Antibody swaps against a transposase domain

The target is a Transposase IS111A/IS1328/IS1533 N-terminal domain-containing protein from Planctomycetia.

Target sequence: MEFTMSARSDAACFVGIDLHKDTLTACTIAAKGGEITYRKIACVAREKVREFLANLPRPSVVAIETVGFYRWLWTEAELVVDQVLLADARGA

Starting antibody Fv, with VH and VL each numbered sequentially: VH: EVQLVESGGGLVQPGGSLRLSCAASGYTSSNYEMNWVRQAPGKGLEWVGRIESPPGVTQYSGKFKGRFTISADTSKNTAYLQMNSLRAEDTAVYYCARYMIVKGLLSVVWGQGTLVTVSS VL: DIQMTQSPSSLSASVGDRVTITCRSSQSISYINGYNLLEWYQQKPGKAPKLLIYKASRLQSGVPSRFSGSGSGTDFTLTISSLQPEDFATYYCFQLGFYTDTFGQGTKVEIK

Here is the predicted structure of the unmutated complex.
């Protein structure tokens, strides 16, 4: 993934979100210890996506893949997380 | 370069129906987002609704819910606005628009608009 | 739906003037993180709208720095610090949220 902006240095976690068809996959990396967790959420389950984002350790940074921009996910993230990065996806 | 082209506008009698199309070209993706916005002559912009795919969720302004239906055919890169029970106040230029990332920057792309005239 | 009310509905101004347009939402559009998904658009006759400002205060790429946006909650402002001949147009605020989106009714800026 490429980013047009750098992540804020005080982030408690960094999340990479990849959407494929009707699911999203979130990869969360904790700033302390570097623990990596994965979660899949159905795109129709907007409430679960919103809950996931709202419960992230703060300050949270979310990077969204930009191939075929997903306006709904951008809106969901911008309203609840501390920084959203829009990145270009380079093939799968 | 992404372009949006609306079509299907024209003259229709009150109570009639019309389907507008919005064809996207210049950038094709399996993820799809399209908004419909209208503007009556000499009046302001009015958001009609949108479709987002995946997963195919639609949202409508409360004013149009029940009379207007938005759909898409992703194989044709085309969104549709089905308008039923048309009234004179539905006379407007209808635009489609979407958010995009262009060279890493957020952008909004608009079509040229298609005129719908509802007259008795 | 959230209603967006702009003020004034129209104004007359001269080149070089400072112009201020306000937009008020029927309910707060601020969320827990303090962000406001509010946009400002410019529209000239016969043309599609052009995005000027997003997230209430962020200047869109390619838009002159004389344009600025401010506000939060229910009250938002677009300011043009020194009006130029190409700025005579109609301006709209637009709110984005989890559900429905809404335009303000518009503010026409005319040459005095």
């Amino acid at each position: 993934m490429e980013f047009t902006m750098s992540a804020r240095s005080d982030a408690a976690c960094f999340v990479g979100i990849d959407l494929h068809k009707d699911t999203l996959t979130a990869c969360t990396i904790a700033a302390k210890g570097g623990e990596i967790t994965y979660r899949k959420i159905a795109c129709v389950a907007r409430e679960k996506v919103r809950e996931f984002l709202a419960n992230l350790p703060r300050p949270s940074v979310v990077a969204i893949e930009t191939v075929g921009f997903y306006r709904w996910l951008w809106t969901e993230a911008e309203l609840v997380v501390d920084q959203v990065l829009l990145a270009d996806a380079r093939g799968a | 370069e992404v372009q949006l082209v609306e079509s299907g506008g024209g003259l229709v009698q009150p109570g009639g129906s019309l389907r507008l199309s919005c064809a996207a070209s210049g950038y094709t993706s399996s993820n799809y987002e399209m908004n419909w916005v209208r503007q009556a002559p000499g009046k302001g912009l009015e958001w009609v609704g949108r479709i987002e795919s995946p997963p195919g969720v639609t949202q409508y302004s409360g004013k149009f819910k029940g009379r207007f239906t938005i759909s898409a055919d992703t194989s044709k890169n085309t969104a549709y606005l089905q308008m039923n029970s048309l009234r004179a106040e539905d006379t407007a230029v209808y635009y489609c628009a979407r958010y995009m990332i262009v060279k890493g920057l957020l952008s909004v792309v608009w079509g040229q608009g298609t005129l719908v005239t509802v007259s008795s | 739906d959230i209603q967006m009310t702009q003020s004034p509905s129209s104004l007359s101004a001269s080149v070089g003037d400072r112009v201020t347009i306000t937009c008020r939402s029927s309910q707060s559009i601020s969320y827990i993180n303090g962000y406001n998904l509010l946009e400002w658009y410019q529209q000239k006759p016969g043309k599609a709208p052009k995005l000027l400002i997003y997230k209430a205060s962020r200047l869109q790429s390619g838009v002159p720095s004389r344009f600025s946006g401010s506000g939060s909650g229910t009250d938002f402002t677009l300011t043009i610090s020194s009006l130029q001949p190409e700025d005579f147009a109609t301006y709209y605020c637009f709110q984005l949220g989890f559900y429905t989106d809404t335009f303000g009714q518009g503010t026409k800026v005319e040459i005095k």

Every structure and outcome here is computed, not measured, with each effect drawn from a comparison of predicted interfaces.

1. What does VH N31→H/VL F98→D do, when VH N31 contacts target F69 and Y70, and VL F98 lies against target R50, E76 and L79? Predicted stability is essentially unchanged, so the starting Fv remains the working design. The histidine reaches target L19, H20, K21 and Y70, while the aspartate gives up the phenylalanine's packing. Gain and loss may cancel.

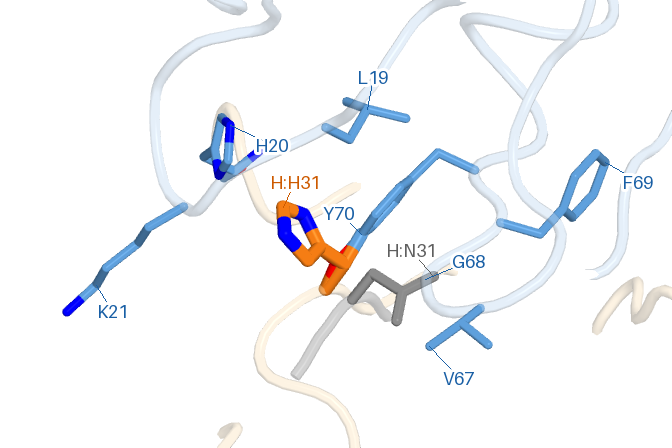
VH N31→H near target L19, H20, K21 and Y70, with the old side chain gray, the new one orange and the target blue. Only one of the repeated predictions is pictured each time, with dashes for its possible hydrogen bonds; a bond that most other predictions lack is treated as absent in the text.

2. VH E33 rests on target R71, and VL F98 on target R50, E76 and L79. How does VH E33→D/VL F98→L fare? It is predicted to stabilize the complex greatly and becomes the working design. The shorter acid hydrogen-bonds to the backbone of target R71 and W72, which it probably fits better. The leucine keeps target E76 and L79, and its backbone bonds to target R46. Neither swap can be credited alone.

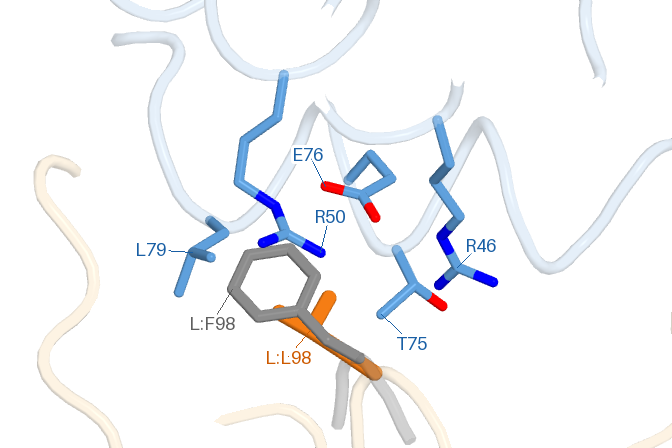
VL F98→L beside target R46, R50, E76 and L79.

3. What follows from VL Y35→T/D101→S, where the tyrosine grazes target E78 and the aspartate forms a salt bridge with target R71? The prediction is a large destabilization. No reliable pose emerges. Losing the charge pair is a plausible cause, though the tyrosine may matter too.

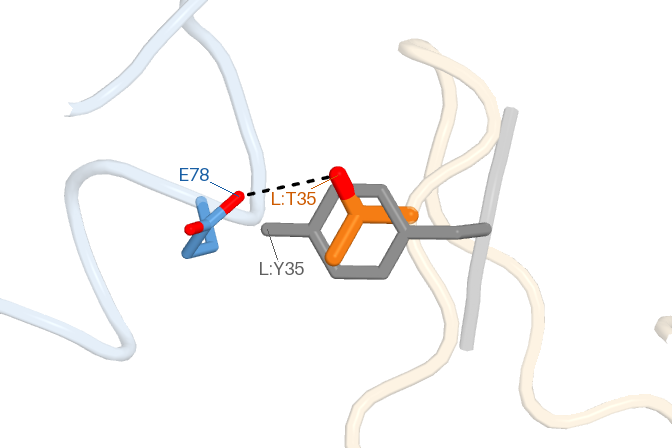
VL Y35→T near target E78.

4. VL Y35 skims target E78, while VL L37 packs against target W74, T75 and E78. What about VL Y35→R/L37→N? This mutant is predicted to destabilize the complex sharply. The arginine bonds to the backbone of target V81, but the asparagine only brushes target T75. A polar amide probably covers this helix face less well than leucine.

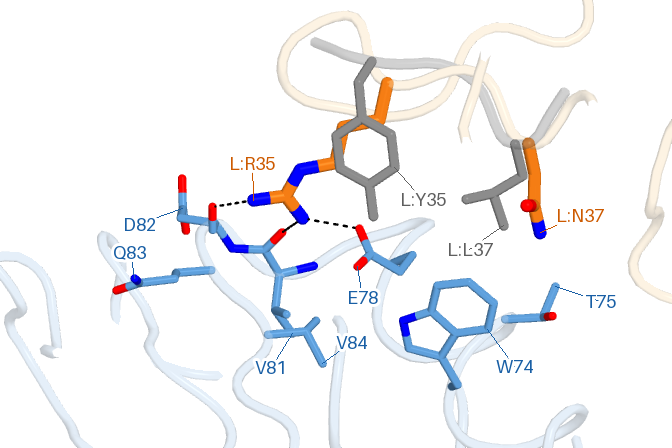
VL Y35→R/L37→N with target W74, T75, E78 and V81.

5. How does VL L98→H/Y99→L compare, given that the leucine contacts target R46, E76 and L79, and the tyrosine target R46 and R50? The modelled complex is far less stable. Neither new residue holds a lasting contact, and VL G97 loses its backbone bond to target R71, suggesting that the loop no longer seats properly.

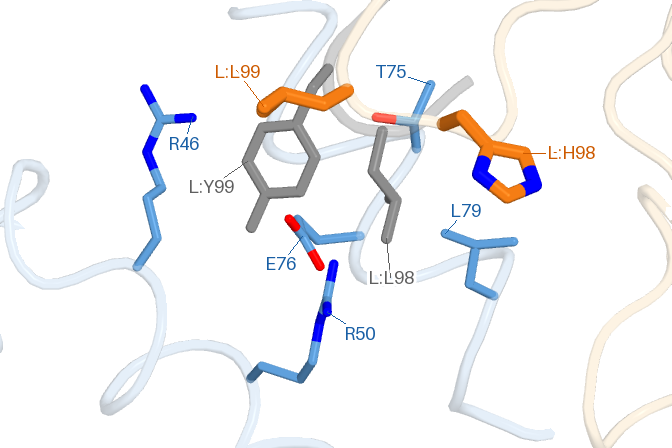
VL L98→H/Y99→L near target R46, R50, E76 and L79.

6. VH R50 sits close to the like charge of target R71, and VL I29 hardly reaches target L79. What comes of VH R50→K/VL I29→P? It is predicted to destabilize the complex. Lysine leaves the repulsion in place, proline makes no consistent contact, and backbone bonds to target R46, R71 and W72 disappear. Proline may distort its loop.

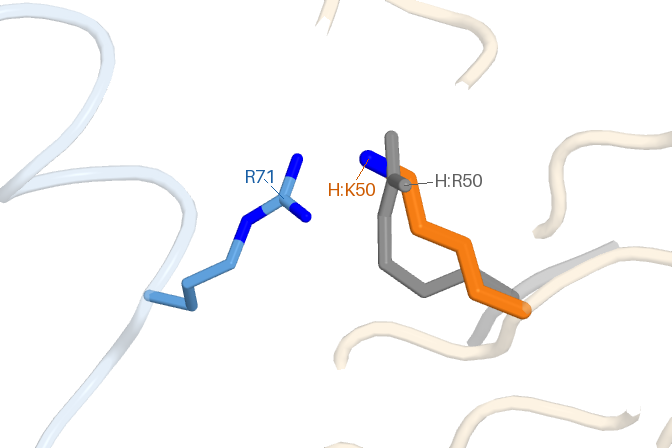
VH R50→K beside target R71.

7. What happens with VL Y31→I/L98→H, when the tyrosine lies on target L79 and the leucine contacts target R46, E76 and L79? Predicted stability falls. The Fv adopts a different pose, with the histidine on target W74, T75 and E78 and the isoleucine just grazing target W74. Both old residues may help anchor the Fv around target L79.

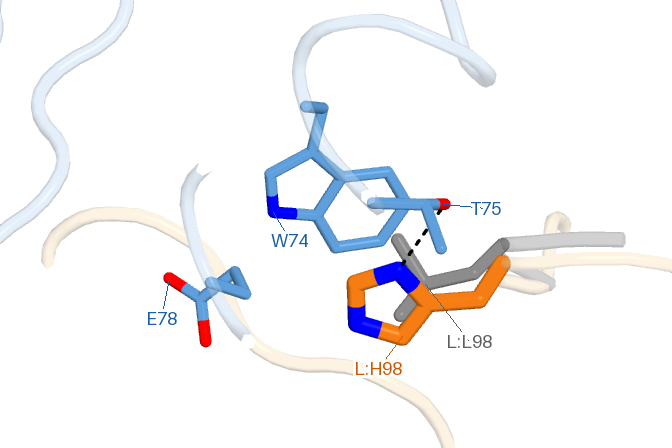
VL L98→H with target W74, T75 and E78, the old binder overlaid on the new pose.

8. VH P54 contacts target K21, Y70 and W72, and VL L37 covers target W74, T75 and E78. Where does VH P54→D/VL L37→F lead? A large destabilization is predicted. The aspartate hydrogen-bonds to target Y70, but the backbone bond to target W72 goes. The phenylalanine keeps leucine's partners, yet VL bonds to target R46 and R50 vanish. Added charge or bulk may shift the fit.

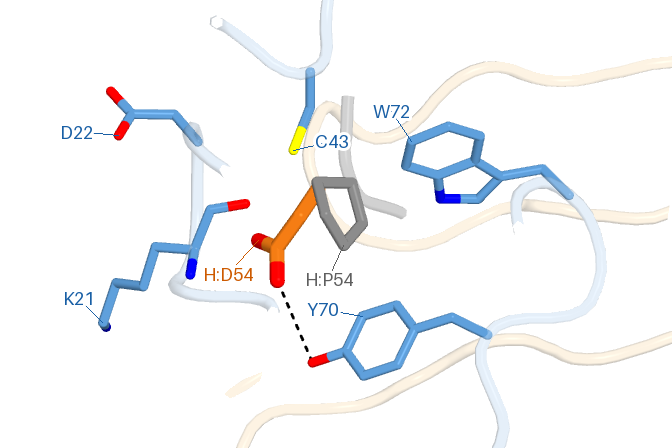
VH P54→D near target K21, Y70 and W72.

9. What does VH R50→E/VL K55→R do, with the arginine near target R71 and the lysine lying on target W74 and salt-bridged to target E78? The complex is predicted to be greatly destabilized. No dependable pose is found, although the new charges look complementary to the target, so the contacts offer no explanation.

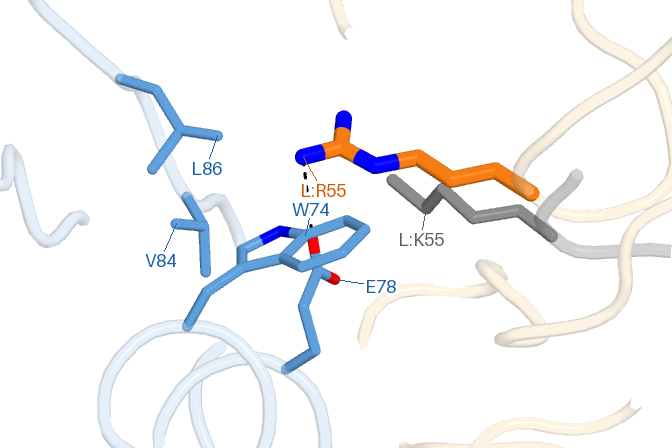
VL K55→R near target W74 and E78.

10. VH D33 bonds to the backbone of target R71 and W72, and VL G97 bonds through its own backbone to target R71. How does VH D33→N/VL G97→N fare? Modelled stability drops steeply. VL N97 keeps its bond, but VH N33 switches to the backbone of target F69, and VH E52 loses its salt bridge with target R46. A charged acceptor probably suits the original backbone site better than an amide.

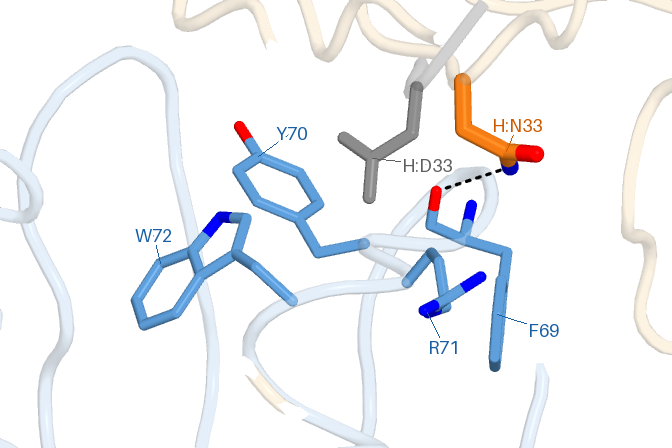
VH D33→N with target F69, R71 and W72.

11. What about VH P55→I/VL L96→W, where the proline sits on target C43 and V44, and the leucine on target R71 and W74? The mutant is predicted to destabilize the complex severely. Tryptophan adds target F69, but isoleucine makes only glancing contacts, and VH D33 and VH P54 lose bonds to target R71 and W72, respectively. The larger side chains may crowd this region.

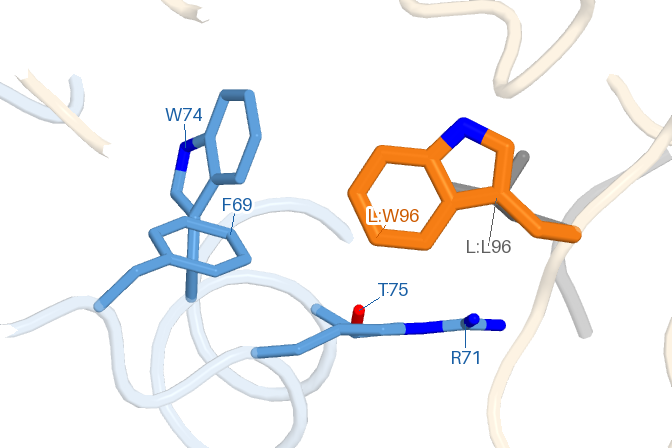
VL L96→W with target F69, R71 and W74.

12. VL L98 contacts target R46, E76 and L79, and VL D101 pairs with target R71. What results from VL L98→Y/D101→T? The computed destabilization is large, and the pose is uncertain. As in mutant 3, removing the acid accompanies this loss, which implicates the salt bridge without isolating it.

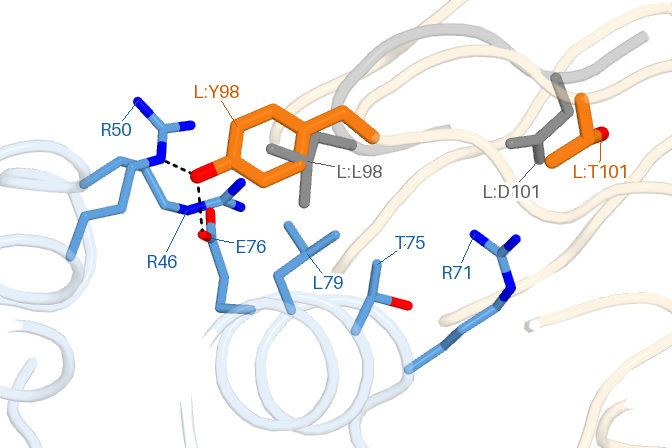
VL L98→Y/D101→T near target R46, R71, E76 and L79.

13. How does VH P54→M/I101→N compare, when the proline contacts target K21, Y70 and W72, and the isoleucine target T66, F69 and L86? It is predicted to stabilize the complex and becomes the working design. Methionine packs against target L19, H20, D22 and Y70 while keeping the backbone bond to target W72. Asparagine retains target F69 and L86 and bonds to the backbone of target A87. Longer nonpolar reach and the added bond may both contribute.

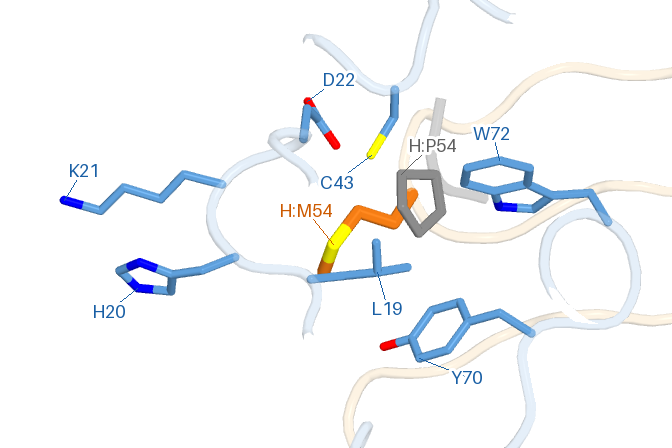
VH P54→M with target L19, H20, D22, Y70 and W72.

14. VL N33 packs on target V80 and V81, bonding to the latter's backbone, and VL L98 lies against target R50, E76 and L79. What follows from VL N33→F/L98→S? The prediction is a much less stable complex, with no trustworthy pose. Phenylalanine has no side-chain hydrogen bond to offer and serine little packing surface, so either could be responsible.

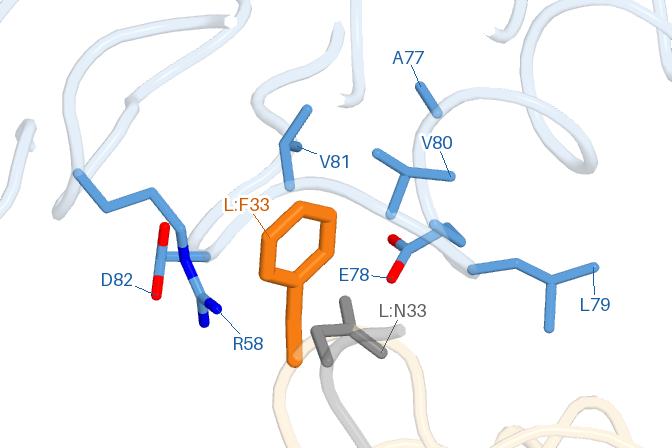
VL N33→F near target V80 and V81, the mutant overlaid on the earlier design's pose.

15. What does VH Y27→W/N31→L do, where the tyrosine brushes target A92 and the asparagine bonds to the backbone of target F69 and packs on target Y70? It is predicted to destabilize the complex. Neither replacement keeps a stable contact. Unlike asparagine or the histidine of mutant 1, leucine has no polar side chain to bond here, which may explain the decline.

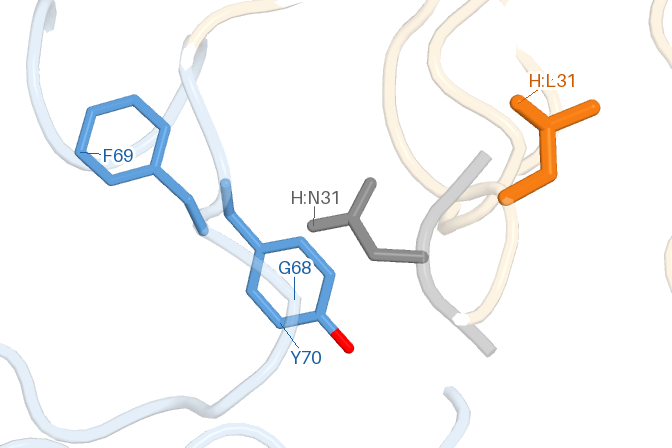
VH N31→L near target G68, F69 and Y70.

The best design overall is mutant 13, carrying VH E33→D/P54→M/I101→N and VL F98→L. Its interface is modelled with confidence, and it is predicted to form a far more stable complex than the starting Fv.

Final sequence: VH: EVQLVESGGGLVQPGGSLRLSCAASGYTSSNYDMNWVRQAPGKGLEWVGRIESMPGVTQYSGKFKGRFTISADTSKNTAYLQMNSLRAEDTAVYYCARYMNVKGLLSVVWGQGTLVTVSS VL: DIQMTQSPSSLSASVGDRVTITCRSSQSISYINGYNLLEWYQQKPGKAPKLLIYKASRLQSGVPSRFSGSGSGTDFTLTISSLQPEDFATYYCFQLGLYTDTFGQGTKVEIK

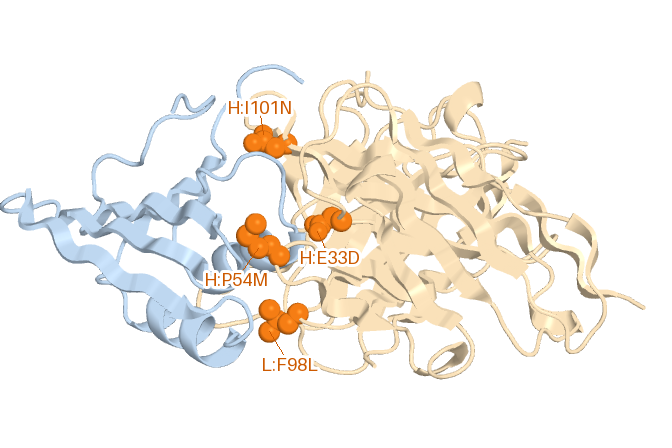
The whole final complex, with the target pale blue, the binder pale orange and the side chains changed from the start as orange spheres.

Because every mutant pairs two swaps, preferences at single positions remain inferences. Around target R71, the predictions favor two acids: a short one at VH 33 for the target's backbone, and VL D101 for the salt bridge. VH E52 and VL K55 supply further charge pairs with target R46 and E78.

On the target helix spanning W74 to L79, they favor leucines at VL 37, 96 and 98, with VL Y31 covering target L79. Near target L19, H20 and Y70 they favor a long, flexible nonpolar side chain at VH 54, beside a retained VH P55. Asparagines at VH 31, VH 101 and VL 33 suit the target backbone at F69, A87 and V81, respectively.

The predictions argue against neutralizing VH D33 or VL D101, putting large rings in place of those leucines, or exchanging hydrogen-bonding side chains for purely nonpolar ones. Even the apparent repulsion between VH R50 and target R71 is no easy gain, since both mutants that replace the VH arginine are predicted to destabilize the complex.